# Tuning a minibinder against thiamine-phosphate synthase

The starting design is a 63-residue minibinder that lays two helices across a patch of helices and loops on bacterial thiamine-phosphate synthase.

Target sequence: MDPANSLIKGPYAIVDNTYCPQTDHVALAHLFLKGGARLLQLRMKGERDLKKITRTVSAIMEFKKAYDFTFIVNDHAAVAREIGADGEHGGADDLPIQEARVLLGKGFLIGYSAHSIEEALEAERRGADYVAFGAIFPTRTKPVGHPVQGLEKLRELVKKTAIPVVAIGGIHRKNLHQVLETGVASVAMIGALTQAQDVTEEVKWYCQAIKSFSLPRGT

Starting design: MEENRFEKYKEEYIMFFKRFTLEELLELLEFMLKLNKKKPSKSKKKTIALILYFIKEKIKKEQ

Here is the predicted structure of the unmutated complex.
């Protein structure tokens, strides 16, 4: 069994405080963990101070004493390896997948943000452990400049790839079931969690909803 | 973008290379030389130079 298949599943909570700046990243990660999230990505948007990023990653890693979770660091592969996080995540403007693999070795997950089926399949061929695919629906929390993919393309990608697919972009309570029905491994959320009135309770809701859906797909 | 990759990631490369064994540095060197031969760039040449610096340092320390 590929480690990504066992680790990249369920709600994928993005620790990005852009829309809740009064809550620091470490506190936000803790709120997510208390809600039941067990797959987290740290995304310190716009932060370039590598010492600050390293301290933040280290502080979040301390939660592994209390919680069993998978922790991915956006863009900063060297920090992920140095501290011992579970992997890194990047896109077209970041370290190429093949370079990141040589630098990280086999013991780390590499995820890739894809904005077309062709890009996702190429990432798989280059050795990504999972792909995030989006935006699935229109969203204000994702950068503009990439087309909305929609559920049909998401379903097509899930059928064509052997690695976990993470759906991202515009996913919230009302459309979650449509996304899960495509057979994705995981659902990533940023604004749907961070803009909630009670972040921990919103995470609980998604954890319970996804768990309840885990009956056989396509029967 | 590729031309600026060394400058964007220089500090992270240093973090990696400090921890690498000589064998890992030599493997990375071979990989980067192949990439630079296929599509040459100043950024790749700078990364290669940094790898060579760390190889030299590892050889000194084994003395």
């Amino acid at each position: 069994m590929d480690p990504a298949n066992s680790l990249i599943k369920g709600p994928y909570a993005i620790v990005d405080n852009t829309y809740c700046p009064q809550t620091d990243h470490v506190a936000l990660a803790h709120l997510f963990l208390k809600g039941g999230a067990r797959l987290l990505q740290l995304r310190m948007k716009g932060e370039r101070d590598l010492k600050k990023i390293t301290r933040t990653v280290s502080a979040i890693m301390e939660f592994k004493k209390a919680y069993d979770f998978t922790f991915i660091v956006n863009d900063h592969a060297a920090v992920a390896r140095e501290i011992g996080a579970d992997g890194e995540h990047g896109g077209a403007d970041d370290l190429p997948i093949q370079e990141a693999r040589v630098l990280l070795g086999k013991g780390f997950l590499i995820g890739y943000s894809a904005h077309s089926i062709e890009e996702a399949l190429e990432a798989e061929r280059r050795g990504a452990d999972y792909v995030a695919f989006g935006a699935i629906f229109p969203t204000r929390t994702k950068p503009v400049g990439h087309p909305v993919q929609g559920l049909e393309k998401l379903r097509e990608l899930v059928k064509k790839t052997a690695i976990p697919v993470v759906a991202i972009g515009g996913i919230h309570r009302k459309n979650l079931h449509q996304v899960l029905e495509t057979g994705v491994a995981s659902v990533a959320m940023i604004g749907a969690l961070t803009q909630a009135q009670d972040v921990t309770e919103e995470v609980k809701w998604y954890c319970q909803a996804i768990k309840s859906f885990s009956l056989p797909r396509g029967t | 973008m590729e031309e600026n990759r060394f400058e964007k990631y220089k500090e992270e490369y240093i973090m990696f290379f400090k921890r690498f064994t000589l064998e890992e540095l030599l493997e990375l060197l071979e990989f980067m030389l192949k990439l630079n031969k296929k599509k040459p760039s100043k950024s790749k040449k700078k990364t290669i130079a940094l790898i060579l610096y760390f190889i030299k340092e590892k050889i000194k320390k084994e003395q």

On the binder's first helix, Lys8 and Tyr9 meet the target's acidic Asp75 and Asp94, while Phe16 rests among target Ala77, Ala78, Arg81, Leu103 and Leu104. The second helix covers target Val102 and its neighbors.

All structures and binding effects here are computed predictions, not measurements. Each step alters the binder and is compared with the baseline, the best design so far.

## Step 1: L28M

Leu28, on the binder's second helix, lies against target Val102 and Leu103. Placed in the baseline, L28M shifts predicted binding sharply for the worse and is dropped. No reliable pose emerges, but flexible methionine may brace this hydrophobic patch less firmly.

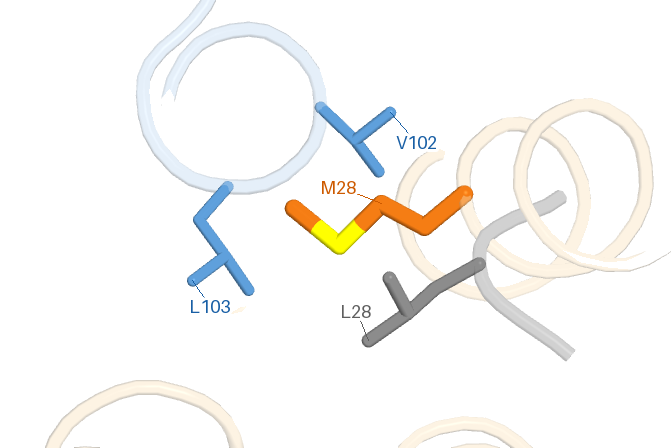
L28M beside target Val102 and Leu103, with the old side chain gray, the new one orange and target residues blue. In every panel, a dashed line is a polar contact in that particular model; a bond that most other predictions lack is treated as absent in the text.

## Step 2: R19Y

Binder Arg19, on the first helix, forms a salt bridge with target Glu82. The computed effect of R19Y is strongly unfavorable, so arginine stays. Tyrosine merely leans on Glu82, suggesting that a bulky ring is a poor substitute for a polar interaction with the carboxylate.

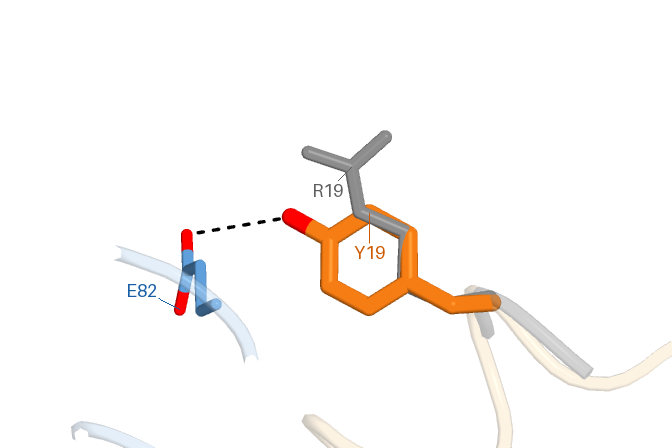
R19Y beside target Glu82.

## Step 3: E12F and F31R

Binder Glu12 touches target Leu50 and hydrogen-bonds to His76 and the backbone of Ala77 and Ala78. Binder Phe31 covers target Gln98, Glu99 and Val102. When E12F and F31R are modeled together, the complex is greatly destabilized, and neither is kept. The pose is uncertain; lost hydrogen bonds, lost aromatic packing or both could be responsible.

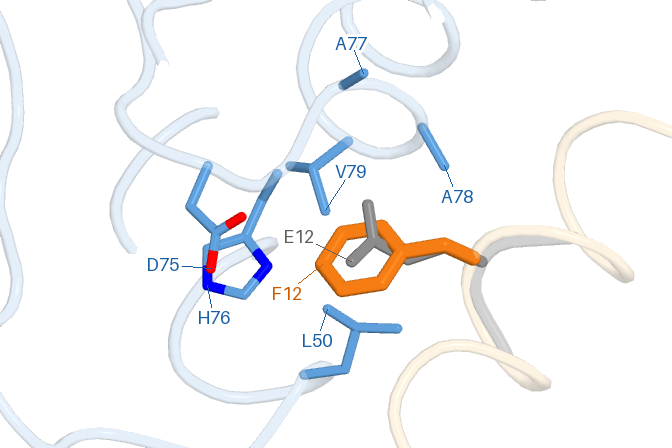
E12F, overlaid on the earlier pose, near target Leu50, His76, Ala77 and Ala78.

## Step 4: E12R and F16Y

These changes replace the binder's hydrogen-bonding Glu12 and its Phe16, which reaches target Leu103 and Leu104. Set against the baseline, the variant is far inferior in predicted binding and is discarded. It has no dependable pose. Reversing a charge or bringing a hydroxyl into a largely nonpolar site might each be costly.

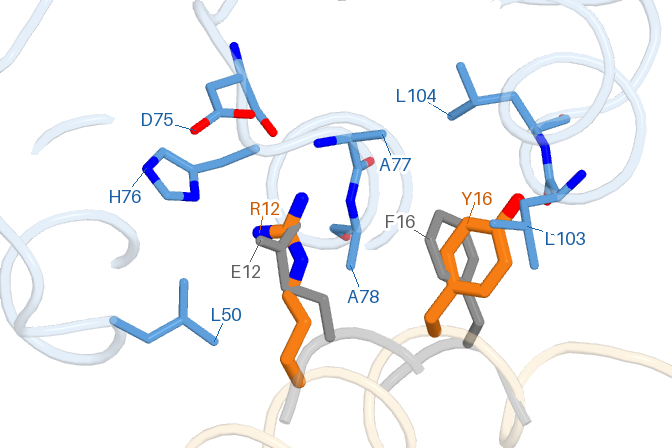
E12R and F16Y, overlaid on the earlier pose, near target His76, Ala78, Leu103 and Leu104.

## Step 5: E11D

Glu11, on the binder's first helix, rests against target Leu50. The predicted outcome of E11D is an improvement, and it enters the baseline. Aspartate only grazes Leu50. No new contact explains the gain, though drawing a charge back from a hydrophobic side chain may help.

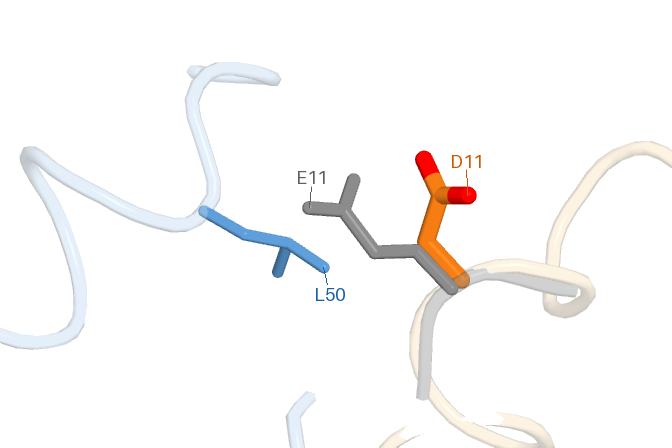
E11D beside target Leu50.

## Step 6: E12D and L35E

Binder Glu12 contacts target Leu50 and His76 through Ala78, whereas Leu35, on the binder's second helix, has no lasting target contact. Judged against the baseline, E12D with L35E confers improved predicted binding, and both carry forward.

Asp12 keeps the Leu50 contact and His76 hydrogen bond but gives up the backbone bonds. Binder Met15 now reaches target Leu50, and binder Met32 reaches target Glu99. The shorter acid may let the helices settle differently, although neither change can be credited alone.

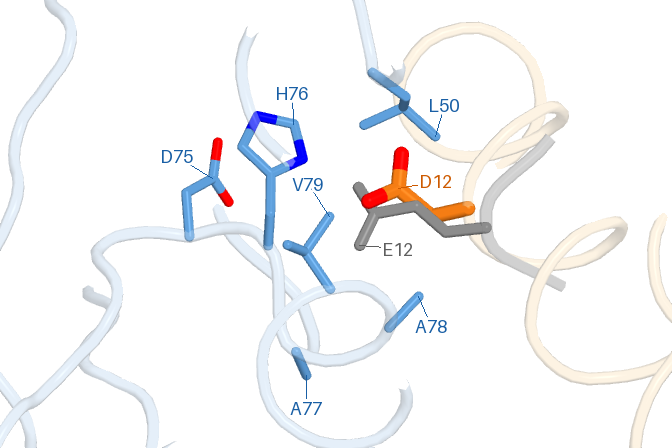
E12D near target Leu50, His76, Ala77 and Ala78.

## Step 7: R19K

Binder Arg19 pairs with target Glu82. Introducing R19K leaves predicted binding about where it was, and the baseline stands. Lysine makes the same salt bridge, so either positive group appears adequate.

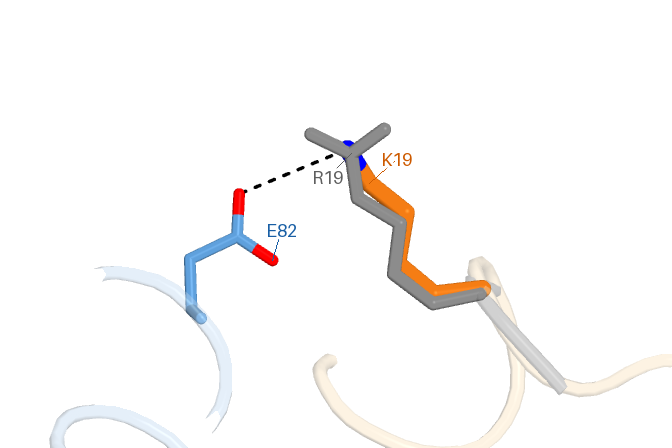
R19K beside target Glu82.

## Step 8: F31V

Phe31, on the binder's second helix, spans target Gln98, Glu99 and Val102. The computed effect of F31V is strongly unfavorable, and phenylalanine stays. The variant cannot be placed with confidence; valine is probably too short to cover this surface and is also less suited to a helix.

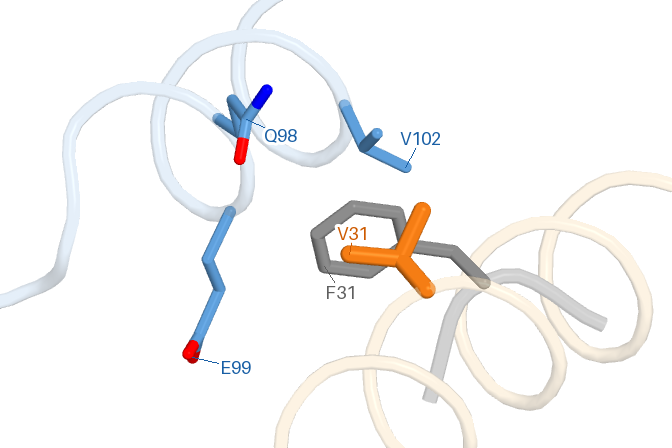
F31V beside target Gln98, Glu99 and Val102.

## Step 9: F16A

Binder Phe16 sits among target Ala77, Ala78, Arg81, Leu103 and Leu104. When F16A is modeled, the complex is destabilized, and the change is dropped. Alanine only brushes Ala78 and Leu103. Binder Leu28, Phe31 and Met32 also lose contact with target Leu103, Val102 and Glu99, respectively, suggesting that the ring helps seat the second helix.

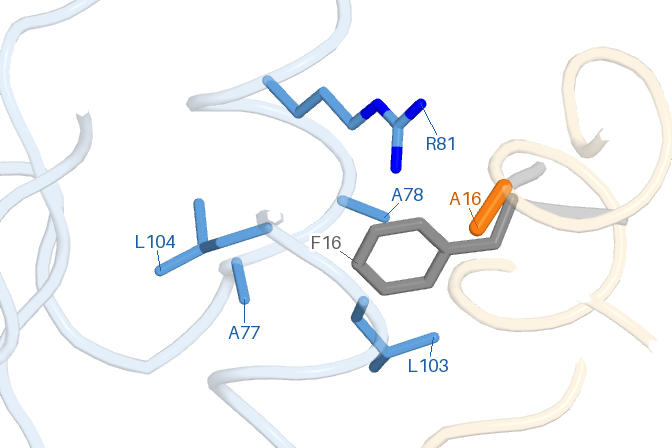
F16A among target Ala77, Ala78, Arg81, Leu103 and Leu104.

## Step 10: R19N

R19N puts a neutral amide in place of the binder's salt bridge to target Glu82. The predicted outcome is essentially no change, so Arg19 remains. Asparagine hydrogen-bonds to Glu82, which implies that a polar partner suffices without a full charge.

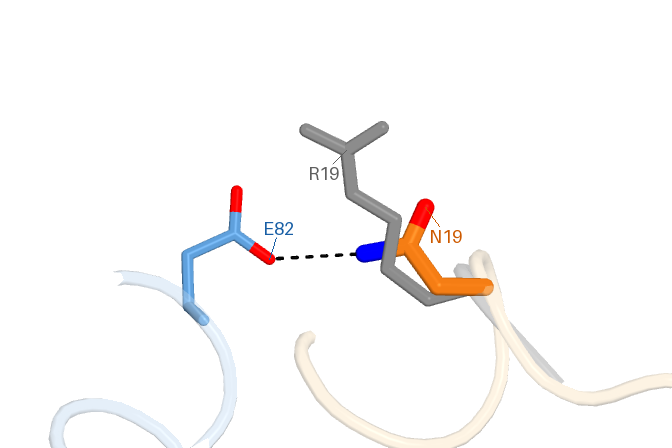
R19N beside target Glu82.

## Step 11: R5G and M15I

Binder Arg5 lies on target Leu95 and Pro96 and hydrogen-bonds to the Asp94 backbone. Binder Met15 touches target Leu50, Ala78, Val79 and Glu82. Relative to the baseline, R5G with M15I confers greatly diminished predicted binding, and both are set aside. No trustworthy pose results. Glycine may loosen the first helix, and branched isoleucine may fit poorly, but their effects cannot be separated.

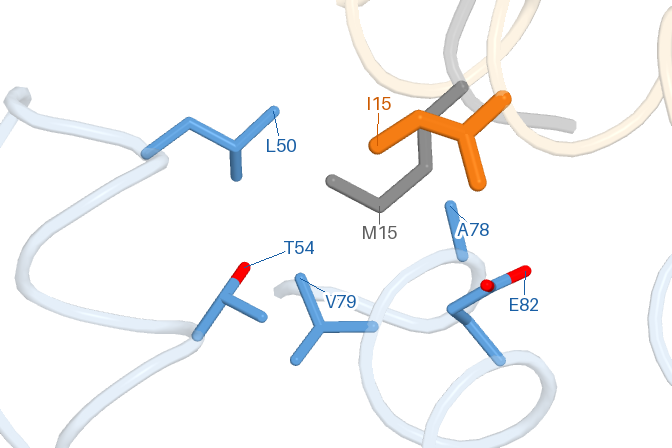
M15I among target Leu50, Thr54, Ala78, Val79 and Glu82.

## Step 12: F17V

Phe17, on the binder's first helix, makes only glancing contact with target Leu103. F17V shifts predicted binding steeply downward and is not kept. Valine has no persistent target contact, while binder Arg19 gains packing against target Glu82. These contacts do not explain the loss; the ring may support the binder's own fold.

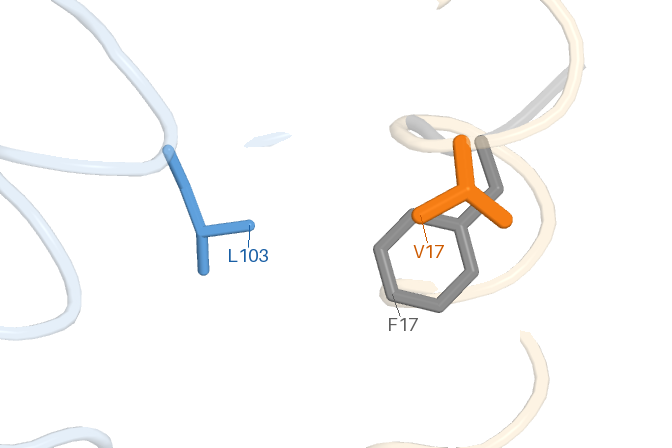
F17V near target Leu103.

## Step 13: F16S and F31I

Binder Phe16 fills the site around target Ala78 and Leu103, and binder Phe31 covers target Gln98, Glu99 and Val102. The variant carrying F16S and F31I is inferior in predicted binding, so the baseline holds.

Both new side chains only skim the target. Binder Arg5 trades its bond to the target Asp94 backbone for a salt bridge with Glu99. Binder Phe20 and Glu27 reach target Val102, while binder Tyr13 and Leu28 lose some packing. The new contacts apparently cannot make up for the rings.

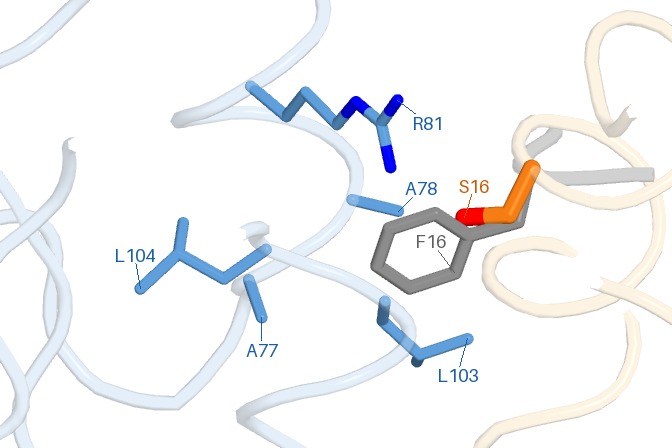
F16S among target Ala77, Ala78, Arg81, Leu103 and Leu104.

## Step 14: R5M

Binder Arg5 runs along the target loop from Asp94 to Pro96. The computed effect of R5M is strongly unfavorable, and arginine is retained. No convincing pose is found. Methionine offers length without charge or a hydrogen-bond donor, so arginine's polar tip probably matters near this acidic region.

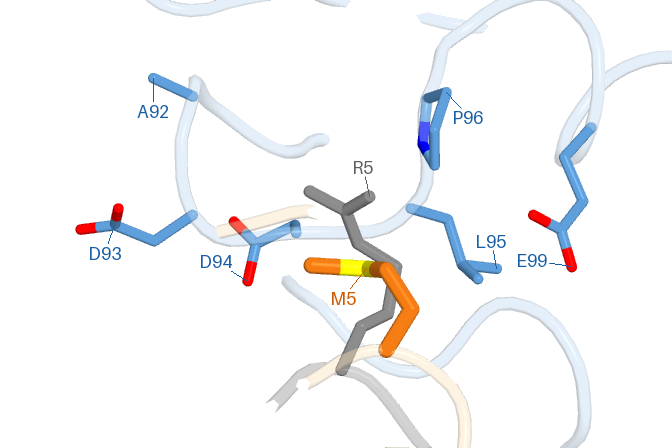
R5M near target Asp94, Leu95, Pro96 and Glu99.

## Step 15: K8Q and F20Y

Binder Lys8 forms salt bridges with target Asp75 and Asp94 and bonds to the Asp93 backbone. Phe20, in a binder loop, touches target Arg81 and Leu103. Modeling K8Q with F20Y greatly destabilizes the complex, and neither is adopted.

Gln8 keeps only the backbone bond. Tyr20 retains its packing and adds hydrogen bonds to Arg81 and the Leu103 backbone, but binder Tyr13, Phe16 and Met32 lose contacts. The missing salt bridges are a plausible cause, though the tyrosine could also contribute.

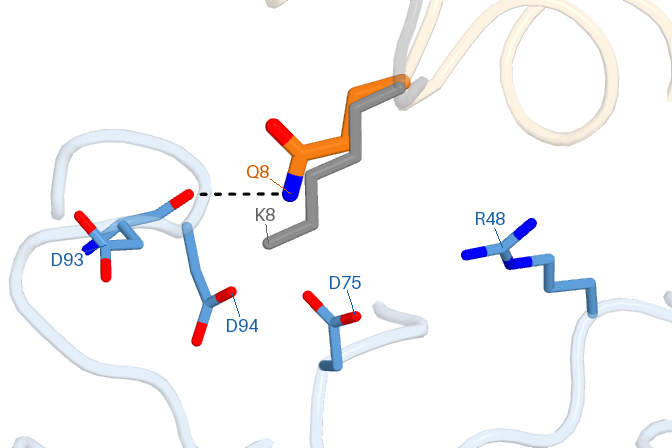
K8Q near target Arg48, Asp75, Asp93 and Asp94.

## Step 16: L28F

Binder Leu28 contacts target Val102 and Leu103. Set against the baseline, L28F is superior in predicted binding and is carried forward. Phenylalanine keeps those contacts and extends to target Glu99. Binder Arg19 gains packing on target Glu82, while binder Met32 leaves Glu99 and binder Arg5 loses its backbone hydrogen bond. A broad, rigid ring probably covers this patch better than leucine or methionine.

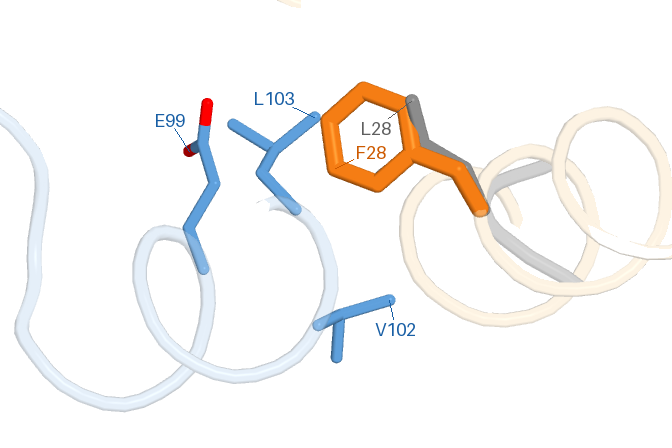
L28F beside target Glu99, Val102 and Leu103.

## Step 17: Y9H and E27G

Binder Tyr9 nestles against target Asp75, Asp94 and Leu95, hydrogen-bonding to the acids and the Leu95 backbone. Binder Glu27 touches target Val102. The predicted outcome of Y9H with E27G is a loss, and both are dropped. His9 still touches Asp94 and Leu95 but makes no hydrogen bonds to them, and Gly27 loses steady contact. Histidine's shorter reach or glycine's weakening of the second helix could account for this.

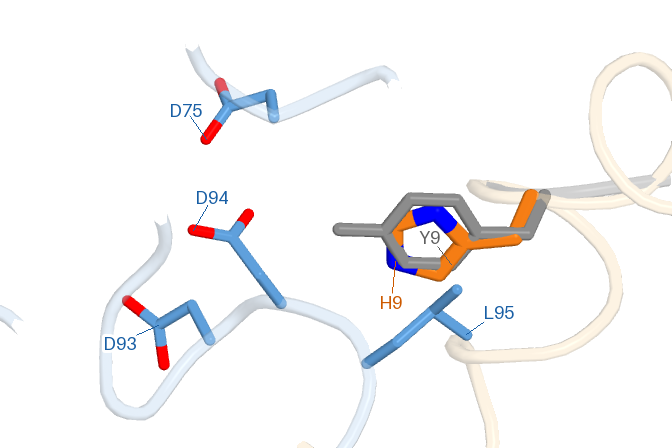
Y9H near target Asp75, Asp93, Asp94 and Leu95.

## Step 18: R19K

Binder Arg19 now packs against target Glu82 as well as pairing with its charge. Judged against this baseline, R19K confers no appreciable change in predicted binding, and arginine stays. Lysine keeps only the salt bridge, so the extra packing seems to add little.

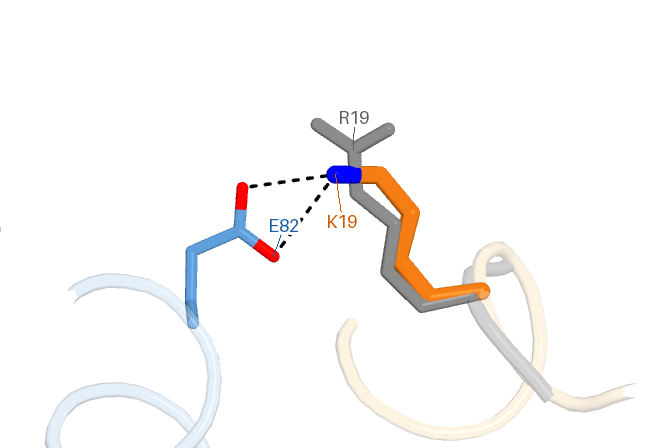
R19K next to target Glu82.

## What the target wants from a binder

The best design carries E11D, E12D, L28F and L35E. Its predicted binding is far better than the starting design's, and its interface is modeled with confidence.

Final design: MEENRFEKYKDDYIMFFKRFTLEELLEFLEFMLKENKKKPSKSKKKTIALILYFIKEKIKKEQ

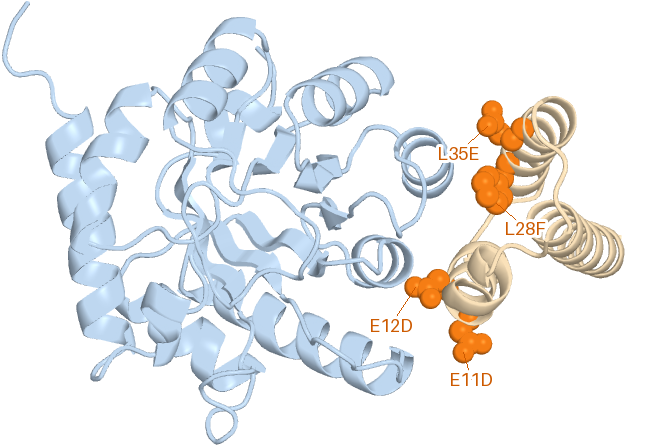
The final complex, with the target pale blue, the binder pale orange and side chains that differ from the start as orange spheres.

The predictions favor phenylalanine at binder positions 16, 28 and 31, covering the target surface around Ala78, Val102 and Leu103. They also favor keeping binder Phe17, perhaps for internal support. Facing the target's acidic loops, they favor binder Arg5 and, on the evidence of paired changes only, Lys8 and Tyr9.

Near target Leu50, the preferred binder has aspartate at position 11 and retains Met15, while Asp12 is supported only together with Glu35. Position 19 is more permissive, with arginine, lysine or asparagine serving as a polar partner for target Glu82.

The predictions argue against shrinking the aromatic side chains, removing positive charge near the acidic loops, and placing methionine at position 28 or tyrosine at position 19.